# Substitutions in a nanobody against HypA

The target is the bacterial hydrogenase maturation factor HypA.

Target sequence: MHEVGIAEEIYRVCRQSVEANGGGRLARVRVAVGELSAVEPDLLEFAWRGVVAGGPDESAELVIEWRPAVQVCTNCGHRTGGNHTARGAWLSVCPQCGGLMSIEGGRELDIIDLTIEEGG

Starting nanobody, numbered sequentially along the chain: QVQLQESGGGLVQAGGSLRLSCAASGSISDAESAGWYRQAPGKQREFVAISTPDFLIYAGSVKGRFTISRDNAKNTVYLQMNSLEPEDTAVYYCNVRKDGVNYWGQGTQVTVSA

Backbone model:
């Protein structure tokens, strides 16, 4: 599953950071996931639980920050979109001026930050 | 088994660009991942970017400004750094994971002046 591989790499990065900080336990990692990333948030969360299960960071939280794609008019700069439920609502022409719409953002797969708890 | 040599660091003005290279002594085409980490003075080492055969992951602080890539024919990993800011000042380390083993370079200094 695509999301399992991503969760595994995110966790690997987190473990390297924990060890570089002198050890401890991973409490949380925040990731940005774009609407157009081909990554399903619910599947990534499910995969994360499997990746951390039974290990030292079993309780570590994966926090997903959703990043919607936005349409921007190439002629007048009008911006639309930017909501999590706007499926199939992509415009081909600008409602303000009739110009062509382009797509910005929505392709994120980024680690924003992580939180480490020190042992003992 | 794999030796990594970074190059391309130096002094650059804010807003400028640098391209870091990491040459590997052997093939990296079958490596599980290749990536970059950095460590600023007085701070702990932090993740910058990682490339796998299937996807790329960036630190949020560099997203849109930095691009990781690799040239398997040259056994080289690159980090293109654009729109550099003073807070990007750090020693940058190359990492390659191959056959379950992590390999690290010695680091290259990047200094971004105002």
């Amino acid at each position: 599953m695509h999301e399992v591989g991503i969760a595994e790499e995110i966790y690997r990065v987190c473990r390297q950071s924990v060890e570089a900080n002198g050890g401890g336990r991973l409490a949380r990692v925040r990731v940005a996931v774009g609407e157009l990333s081909a990554v399903e948030p619910d599947l990534l969360e499910f995969a994360w639980r499997g990746v951390v299960a039974g290990g030292p960071d079993e309780s570590a939280e994966l926090v997903i920050e959703w990043r919607p794609a936005v349409q921007v008019c190439t002629n007048c700069g009008h911006r639309t979109g930017g909501n999590h439920t706007a499926r199939g609502a992509w415009l081909s022409v600008c409602p303000q001026c009739g110009g062509l719409m382009s797509i910005e953002g929505g392709r994120e797969l980024d680690i924003i930050d992580l939180t480490i708890e020190e042992g003992g | 088994q794999v030796q990594l040599q970074e190059s391309g660091g130096g002094l650059v003005q804010a807003g400028g660009s640098l391209r870091l290279s990491c040459a590997a002594s052997g093939s990296i085409s079958d490596a599980e991942s290749a990536g970059w980490y950095r460590q600023a003075p007085g701070k702990q080492r932090e993740f910058v970017a990682i490339s796998t055969p299937d996807f790329l992951i960036y630190a949020g602080s560099v997203k849109g400004r930095f691009t990781i890539s690799r040239d398997n024919a040259k056994n080289t990993v690159y980090l293109q750094m654009n729109s550099l800011e003073p807070e990007d000042t750090a020693v940058y380390y190359c990492n390659v994971r191959k056959d379950g083993v992590n390999y690290w370079g010695q680091g290259t200094q990047v200094t971004v002046s105002a």

All structures and binding effects described here are predicted by computation, and none is measured.

## A59S

The A59S mutant is predicted to be far less able to bind the target than its parent, the starting nanobody. Ala59, in CDR2, only grazes the target's Ile111, but its neighbours Tyr58 and Gly60 form main-chain hydrogen bonds with that residue. With serine, no reliable complex is obtained. A hydroxyl may be unwelcome beside this backbone pairing, though no contacts are available to confirm it.

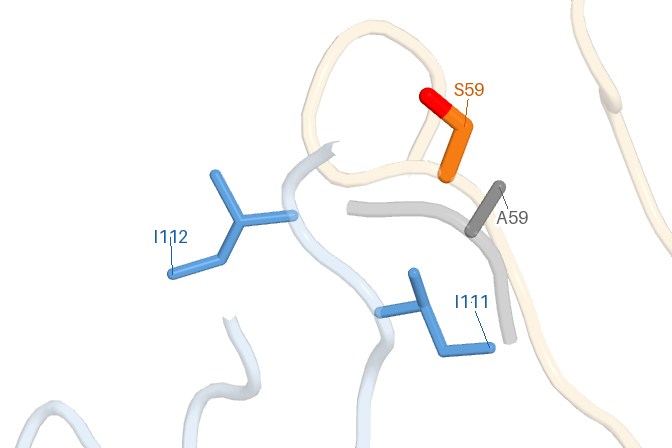
A59S beside target Ile111 and Ile112, with the old side chain in gray, the new one in orange and target residues in blue. Here and below, any dashes link polar atoms that lie close in one sampled model; the discussion ignores those that don't recur across predictions.

## I57M, Y58Q and R97M

Together, I57M, Y58Q and R97M are a predicted setback. In the parent, CDR2's Ile57 rests against the target's Leu109 and Ile111, Tyr58 pairs with the target backbone, and CDR3's Arg97 lies against the target's Arg12 despite their like charges. Methionine removes that charge, but the mutant cannot be placed on the target with confidence, and no single substitution can be blamed.

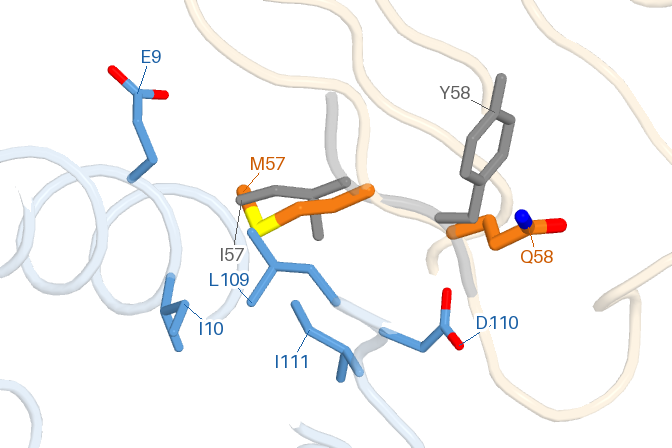
I57M and Y58Q, with target Glu9, Ile10 and Leu109 to Ile111.

## F55Y

By prediction, the F55Y mutant should bind less avidly than the parent. Phe55 of CDR2 lies on a helical surface of the target formed by Gly5, Ile6 and Glu9. The mutant's binding geometry is uncertain, but the added hydroxyl may be costly to accommodate in this close, largely nonpolar contact.

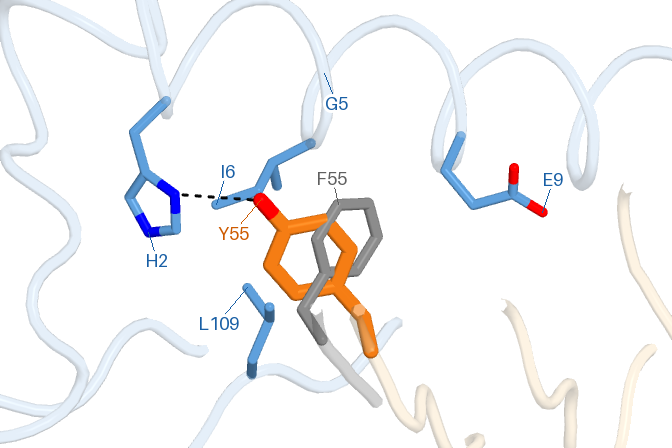
F55Y among target His2, Gly5, Ile6, Glu9 and Leu109.

## L56Y

L56Y probably leaves the nanobody binding much more tightly, according to the model. Leucine and tyrosine at this CDR2 position both merely brush the target's Leu109. Elsewhere, framework Gln44 gains contact with the target's Ala20, while CDR3's Asn102 loses its hydrogen bond to the target's Gln16. These changes do not explain so large a gain, and the ring may act indirectly by supporting CDR2. This mutant becomes the parent.

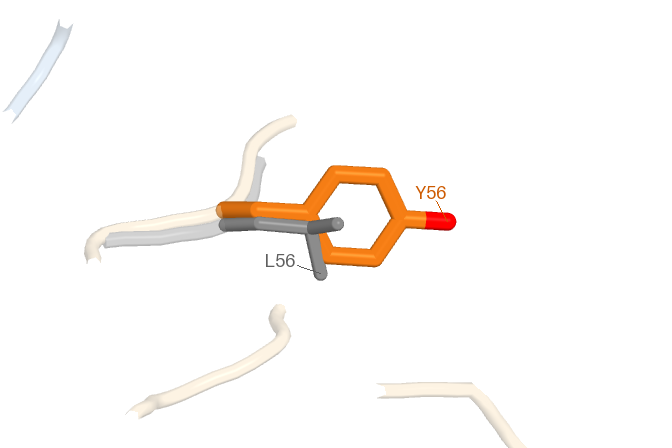
L56Y, with no target residue near enough to be drawn.

## Y58F

In the calculations, the Y58F mutant seems to bind about as strongly as the parent. Either aromatic residue makes main-chain hydrogen bonds with the target's Leu109 and Ile111, so the hydroxyl appears dispensable. Framework Lys63 trades its salt bridge with the target's Asp110 for one with Glu108. The parent keeps Tyr58.

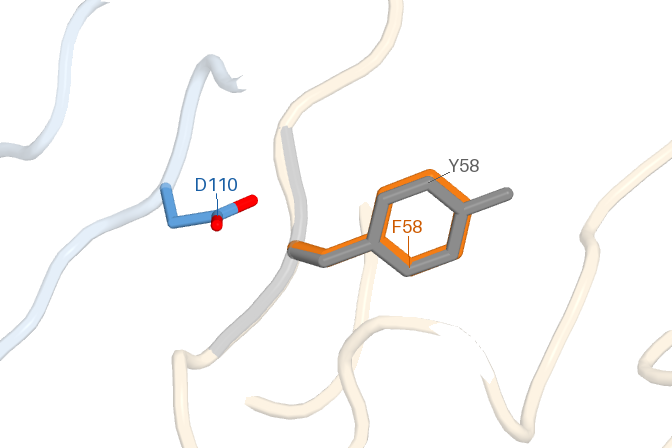
Y58F next to target Asp110.

## S33Y, I57M and Y58L

The mutant combining S33Y, I57M and Y58L is expected to be much less able to bind. Ser33 of CDR1 sits at the fringe of the target's Glu9, where a tyrosine would need far more room. The other substitutions reshape the segment lying along the target's Leu109 and Ile111. No dependable complex emerges. Both mutants containing Met57 share this result, which casts suspicion on it without isolating its effect.

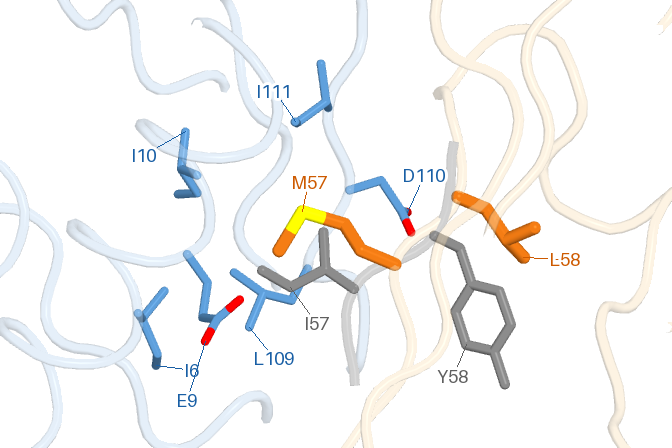
I57M and Y58L, with target Ile6, Glu9, Ile10 and Leu109 to Ile111.

## Y56G

The predicted verdict on Y56G is a large setback. Glycine, like tyrosine, makes only marginal contact with the target's Leu109, so lost contacts do not account for it. Tyrosine outperforms both leucine and glycine here, consistent with a ring that steadies CDR2, whereas glycine would let the backbone move more freely.

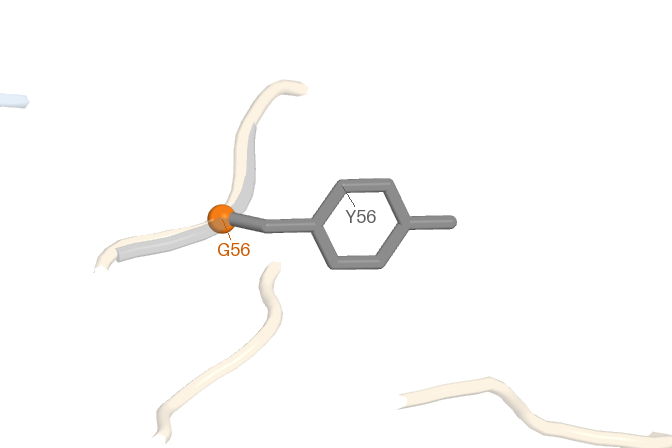
Y56G, with no target residue within drawing range.

## I50A, Y58P and A59G

With I50A, Y58P and A59G, all in CDR2, the nanobody is predicted to bind far less avidly than the parent. Proline has no amide hydrogen to donate, and Pro58 leans on the target's Asp110 without the former main-chain bonds to Leu109 and Ile111. The nanobody's Ile57 also slips from target Leu109 toward Asp110, and Ala50 and Gly59 make only glancing contacts.

Nanobody Asn102 regains its bond to target Gln16, while nanobody Gln44 leaves target Ala20. The broken backbone pairing is a plausible cause of the decline, although proline is not tested alone.

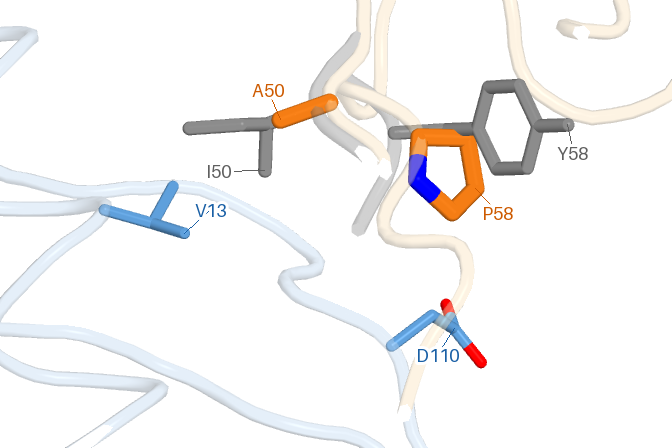
Y58P and I50A near target Val13 and Asp110, with the parent superimposed on the mutant's pose.

## I57V, Y58L and R97N

The computed result is that I57V, Y58L and R97N probably leave binding much weaker. Val57 still meets the target's Leu109 and Ile111, Leu58 keeps the main-chain bonds, and Asn97 lies against the target's Arg12 without repelling it. The nanobody shifts, however, and its Ile50 comes against the target's Val13. Smaller side chains may fill the interface less well, but the largely preserved contacts offer no clear explanation.

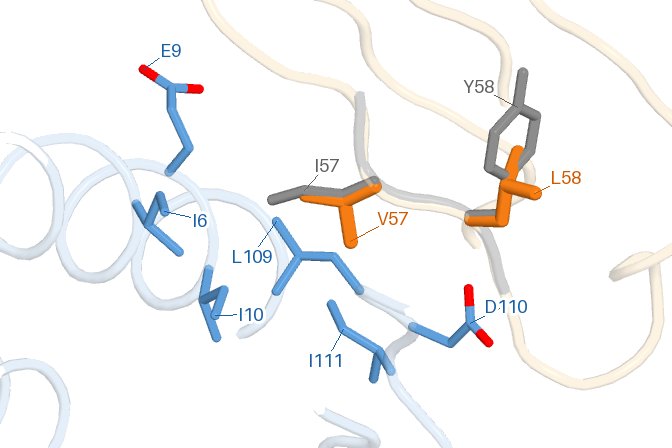
I57V and Y58L, with target Ile6, Glu9, Ile10 and Leu109 to Ile111.

## Y56R, Y58S and R97K

In the model, the mutant with Y56R, Y58S and R97K seems to bind far less strongly than the parent. Arg56 stays peripheral, Ser58 retains the backbone pairing, and Lys97 keeps a positive charge beside the target's Arg12. The nanobody's Lys63 loses its contact with the target's Asp110, including the salt bridge. Removing Tyr56 may contribute, given the results with leucine and glycine, but the effects cannot be separated.

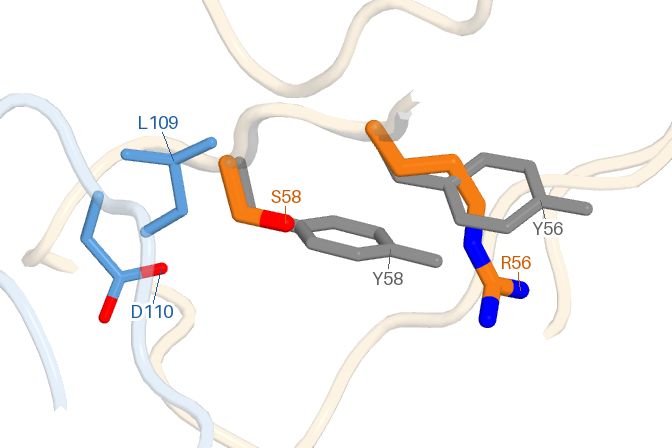
Y58S and Y56R, with target Leu109 and Asp110.

## N102E

The N102E mutant is thought, on computed evidence, to be better able to bind the target. In the parent, Asn102 of CDR3 hardly reaches the target's Gln16. Glutamate is one carbon longer and forms a hydrogen bond with it. Its negative charge may also suit the neighbourhood of the target's Arg12. N102E joins L56Y in the parent.

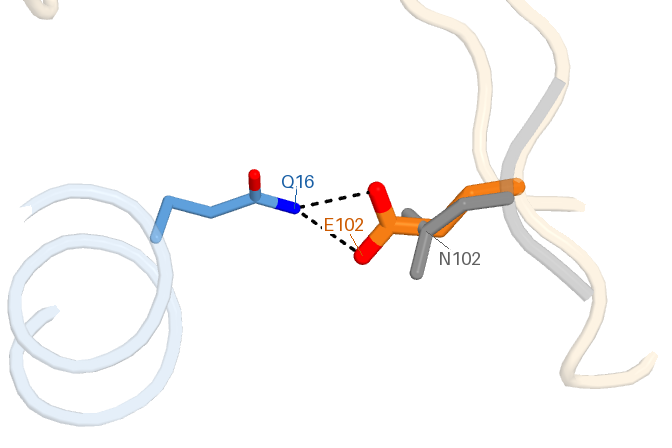
N102E beside target Gln16.

## F55T

F55T amounts to a predicted setback. The parent's Phe55 spans the target's Gly5, Ile6, Glu9 and Leu109, whereas threonine reaches only Ile6 and Leu109. The nanobody's Ser33 gains a hydrogen bond to target Glu9, and its Asp54 meets target His2, but these apparently do not make up for the ring. Taken with F55Y, this suggests that the site prefers a broad side chain with no polar group.

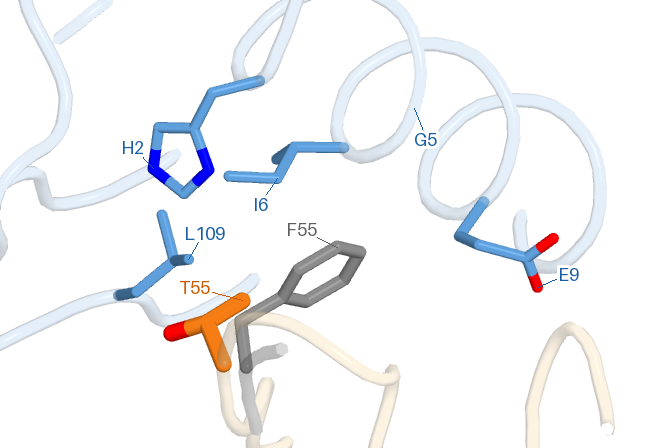
F55T among target His2, Gly5, Ile6, Glu9 and Leu109.

## E32K, T52A and R97Y

With E32K, T52A and R97Y, the nanobody is expected to bind more avidly than the parent. Glu32 of CDR1 has no stable partner, whereas Lys32 forms a salt bridge with the target's Glu8. Tyr97 lies against the target's Arg12 without the repulsion of Arg97, and aromatic rings generally make good partners for arginine. Ala52, in CDR2, gives up threonine's contact with the target's Glu9.

New hydrogen bonds also link the nanobody's Ser33, Arg45 and Asp54 to the target's Glu9, Gln16 and His2, respectively. Better charge matching is a reasonable interpretation, but the credit belongs to the set, and all three substitutions pass into the parent.

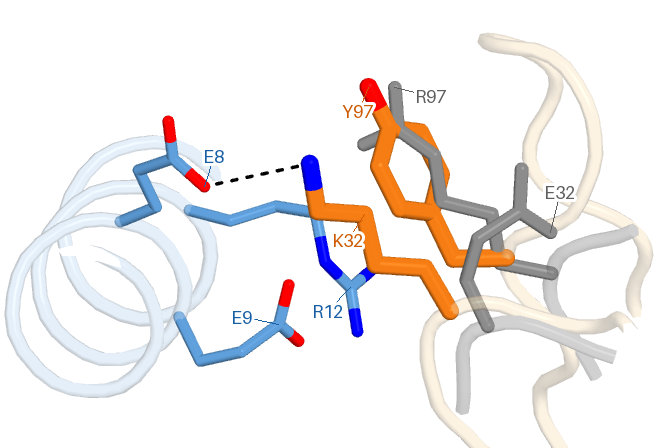
R97Y and E32K, with target Glu8, Glu9 and Arg12.

## E102R

E102R probably loosens binding, the calculations indicate. In the current parent, Glu102 forms a salt bridge with the target's Arg12 as well as its hydrogen bond to Gln16. Arginine loses both and brings a like charge up against Arg12. The nanobody's Lys32, Ser33 and Arg45 also lose their links to the target's Glu8, Arg12 and Gln16, respectively. Glutamate thus surpasses both asparagine and arginine, as would be expected if this site favors an acid.

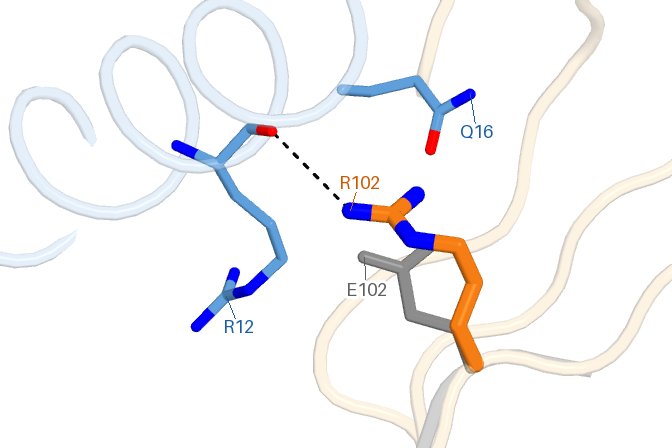
E102R between target Arg12 and Gln16.

## I50V, Y58R and N95H

As modelled, the mutant with I50V, Y58R and N95H seems to bind about as strongly as the parent. Arg58 preserves the backbone pairing and adds a salt bridge with the target's Asp110. Val50 contacts the target's Glu9 where isoleucine meets Val13, and CDR3's His95 lacks asparagine's hydrogen bond to the target's Arg12.

The nanobody's Ser33 and Glu102 also lose their bonds to that arginine, and its Lys63 comes near the like-charged target Arg67. Gains and losses may cancel, and the parent is unchanged.

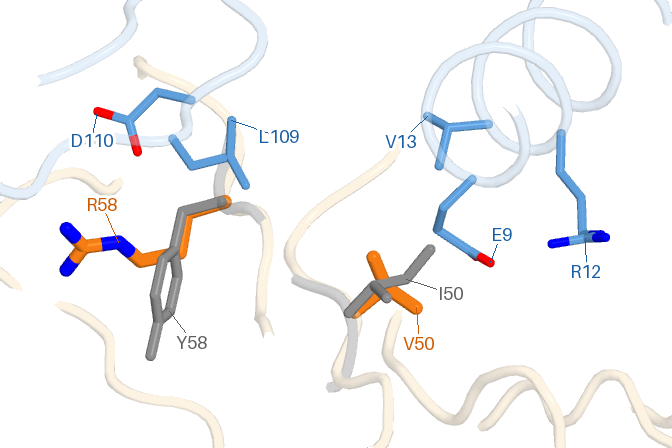
Y58R and I50V, with target Glu9, Arg12, Val13, Leu109 and Asp110.

## S33G, F55Y and Y58L

The mutant carrying S33G, F55Y and Y58L is predicted to be less able to bind than the parent. Gly33 lacks the hydrogen bonds that serine makes to the target's Glu9 and Arg12. Tyr55 bonds to the backbone of the target's Gly5 but no longer lies against His2, and Leu58 keeps the main-chain pairing. The decline agrees with that of F55Y alone, though the other substitutions may share in it. None is retained.

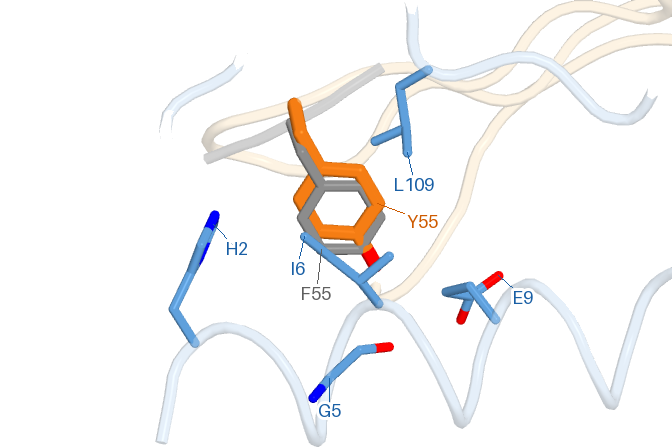
F55Y in this combination, with target His2, Gly5, Ile6, Glu9 and Leu109.

## The resulting nanobody

The best design carries E32K, T52A, L56Y, R97Y and N102E. It is predicted to bind far better than the starting nanobody, and its interface is modelled with confidence.

Final sequence: QVQLQESGGGLVQAGGSLRLSCAASGSISDAKSAGWYRQAPGKQREFVAISAPDFYIYAGSVKGRFTISRDNAKNTVYLQMNSLEPEDTAVYYCNVYKDGVEYWGQGTQVTVSA

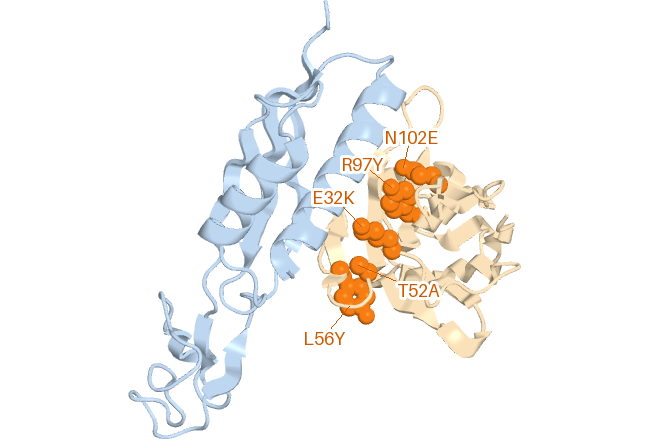
The whole final complex, with the target in pale blue, the nanobody in pale orange and the substituted side chains as orange spheres.

## What HypA asks of a binder

The predictions favor a binder that engages both the target's strand at Leu109 to Ile111 and its helical face. Along the strand, nanobody positions 58 and 60 supply main-chain hydrogen bonds, and Lys63 pairs with target Asp110. Position 58 accepts phenylalanine, and arginine in one combination, although an intact pairing does not ensure a good result. Nonpolar contact comes from the nanobody's Phe47, Ile50, Phe55 and Ile57, which cover the target's Ile6, Val13, Leu109 and Ile111. Tyrosine is strongly favored at nanobody position 56, despite scant target contact.

On the helical face, the predictions favor complementary charges and hydrogen bonds. The nanobody's Glu102 serves the target's Arg12 and Gln16, supported by Ser33 and Asn95 at Arg12 and by framework Arg45 at Gln16. Its Lys32 opposite target Glu8 and Tyr97 against target Arg12 are favored as part of a set with Ala52.

In the nanobody, the predictions argue against serine at 59, tyrosine or threonine at 55, glycine at 56 and arginine at 102. Proline at 58 and replacements for Ile57 also look unpromising, though the evidence for these comes only from combined substitutions.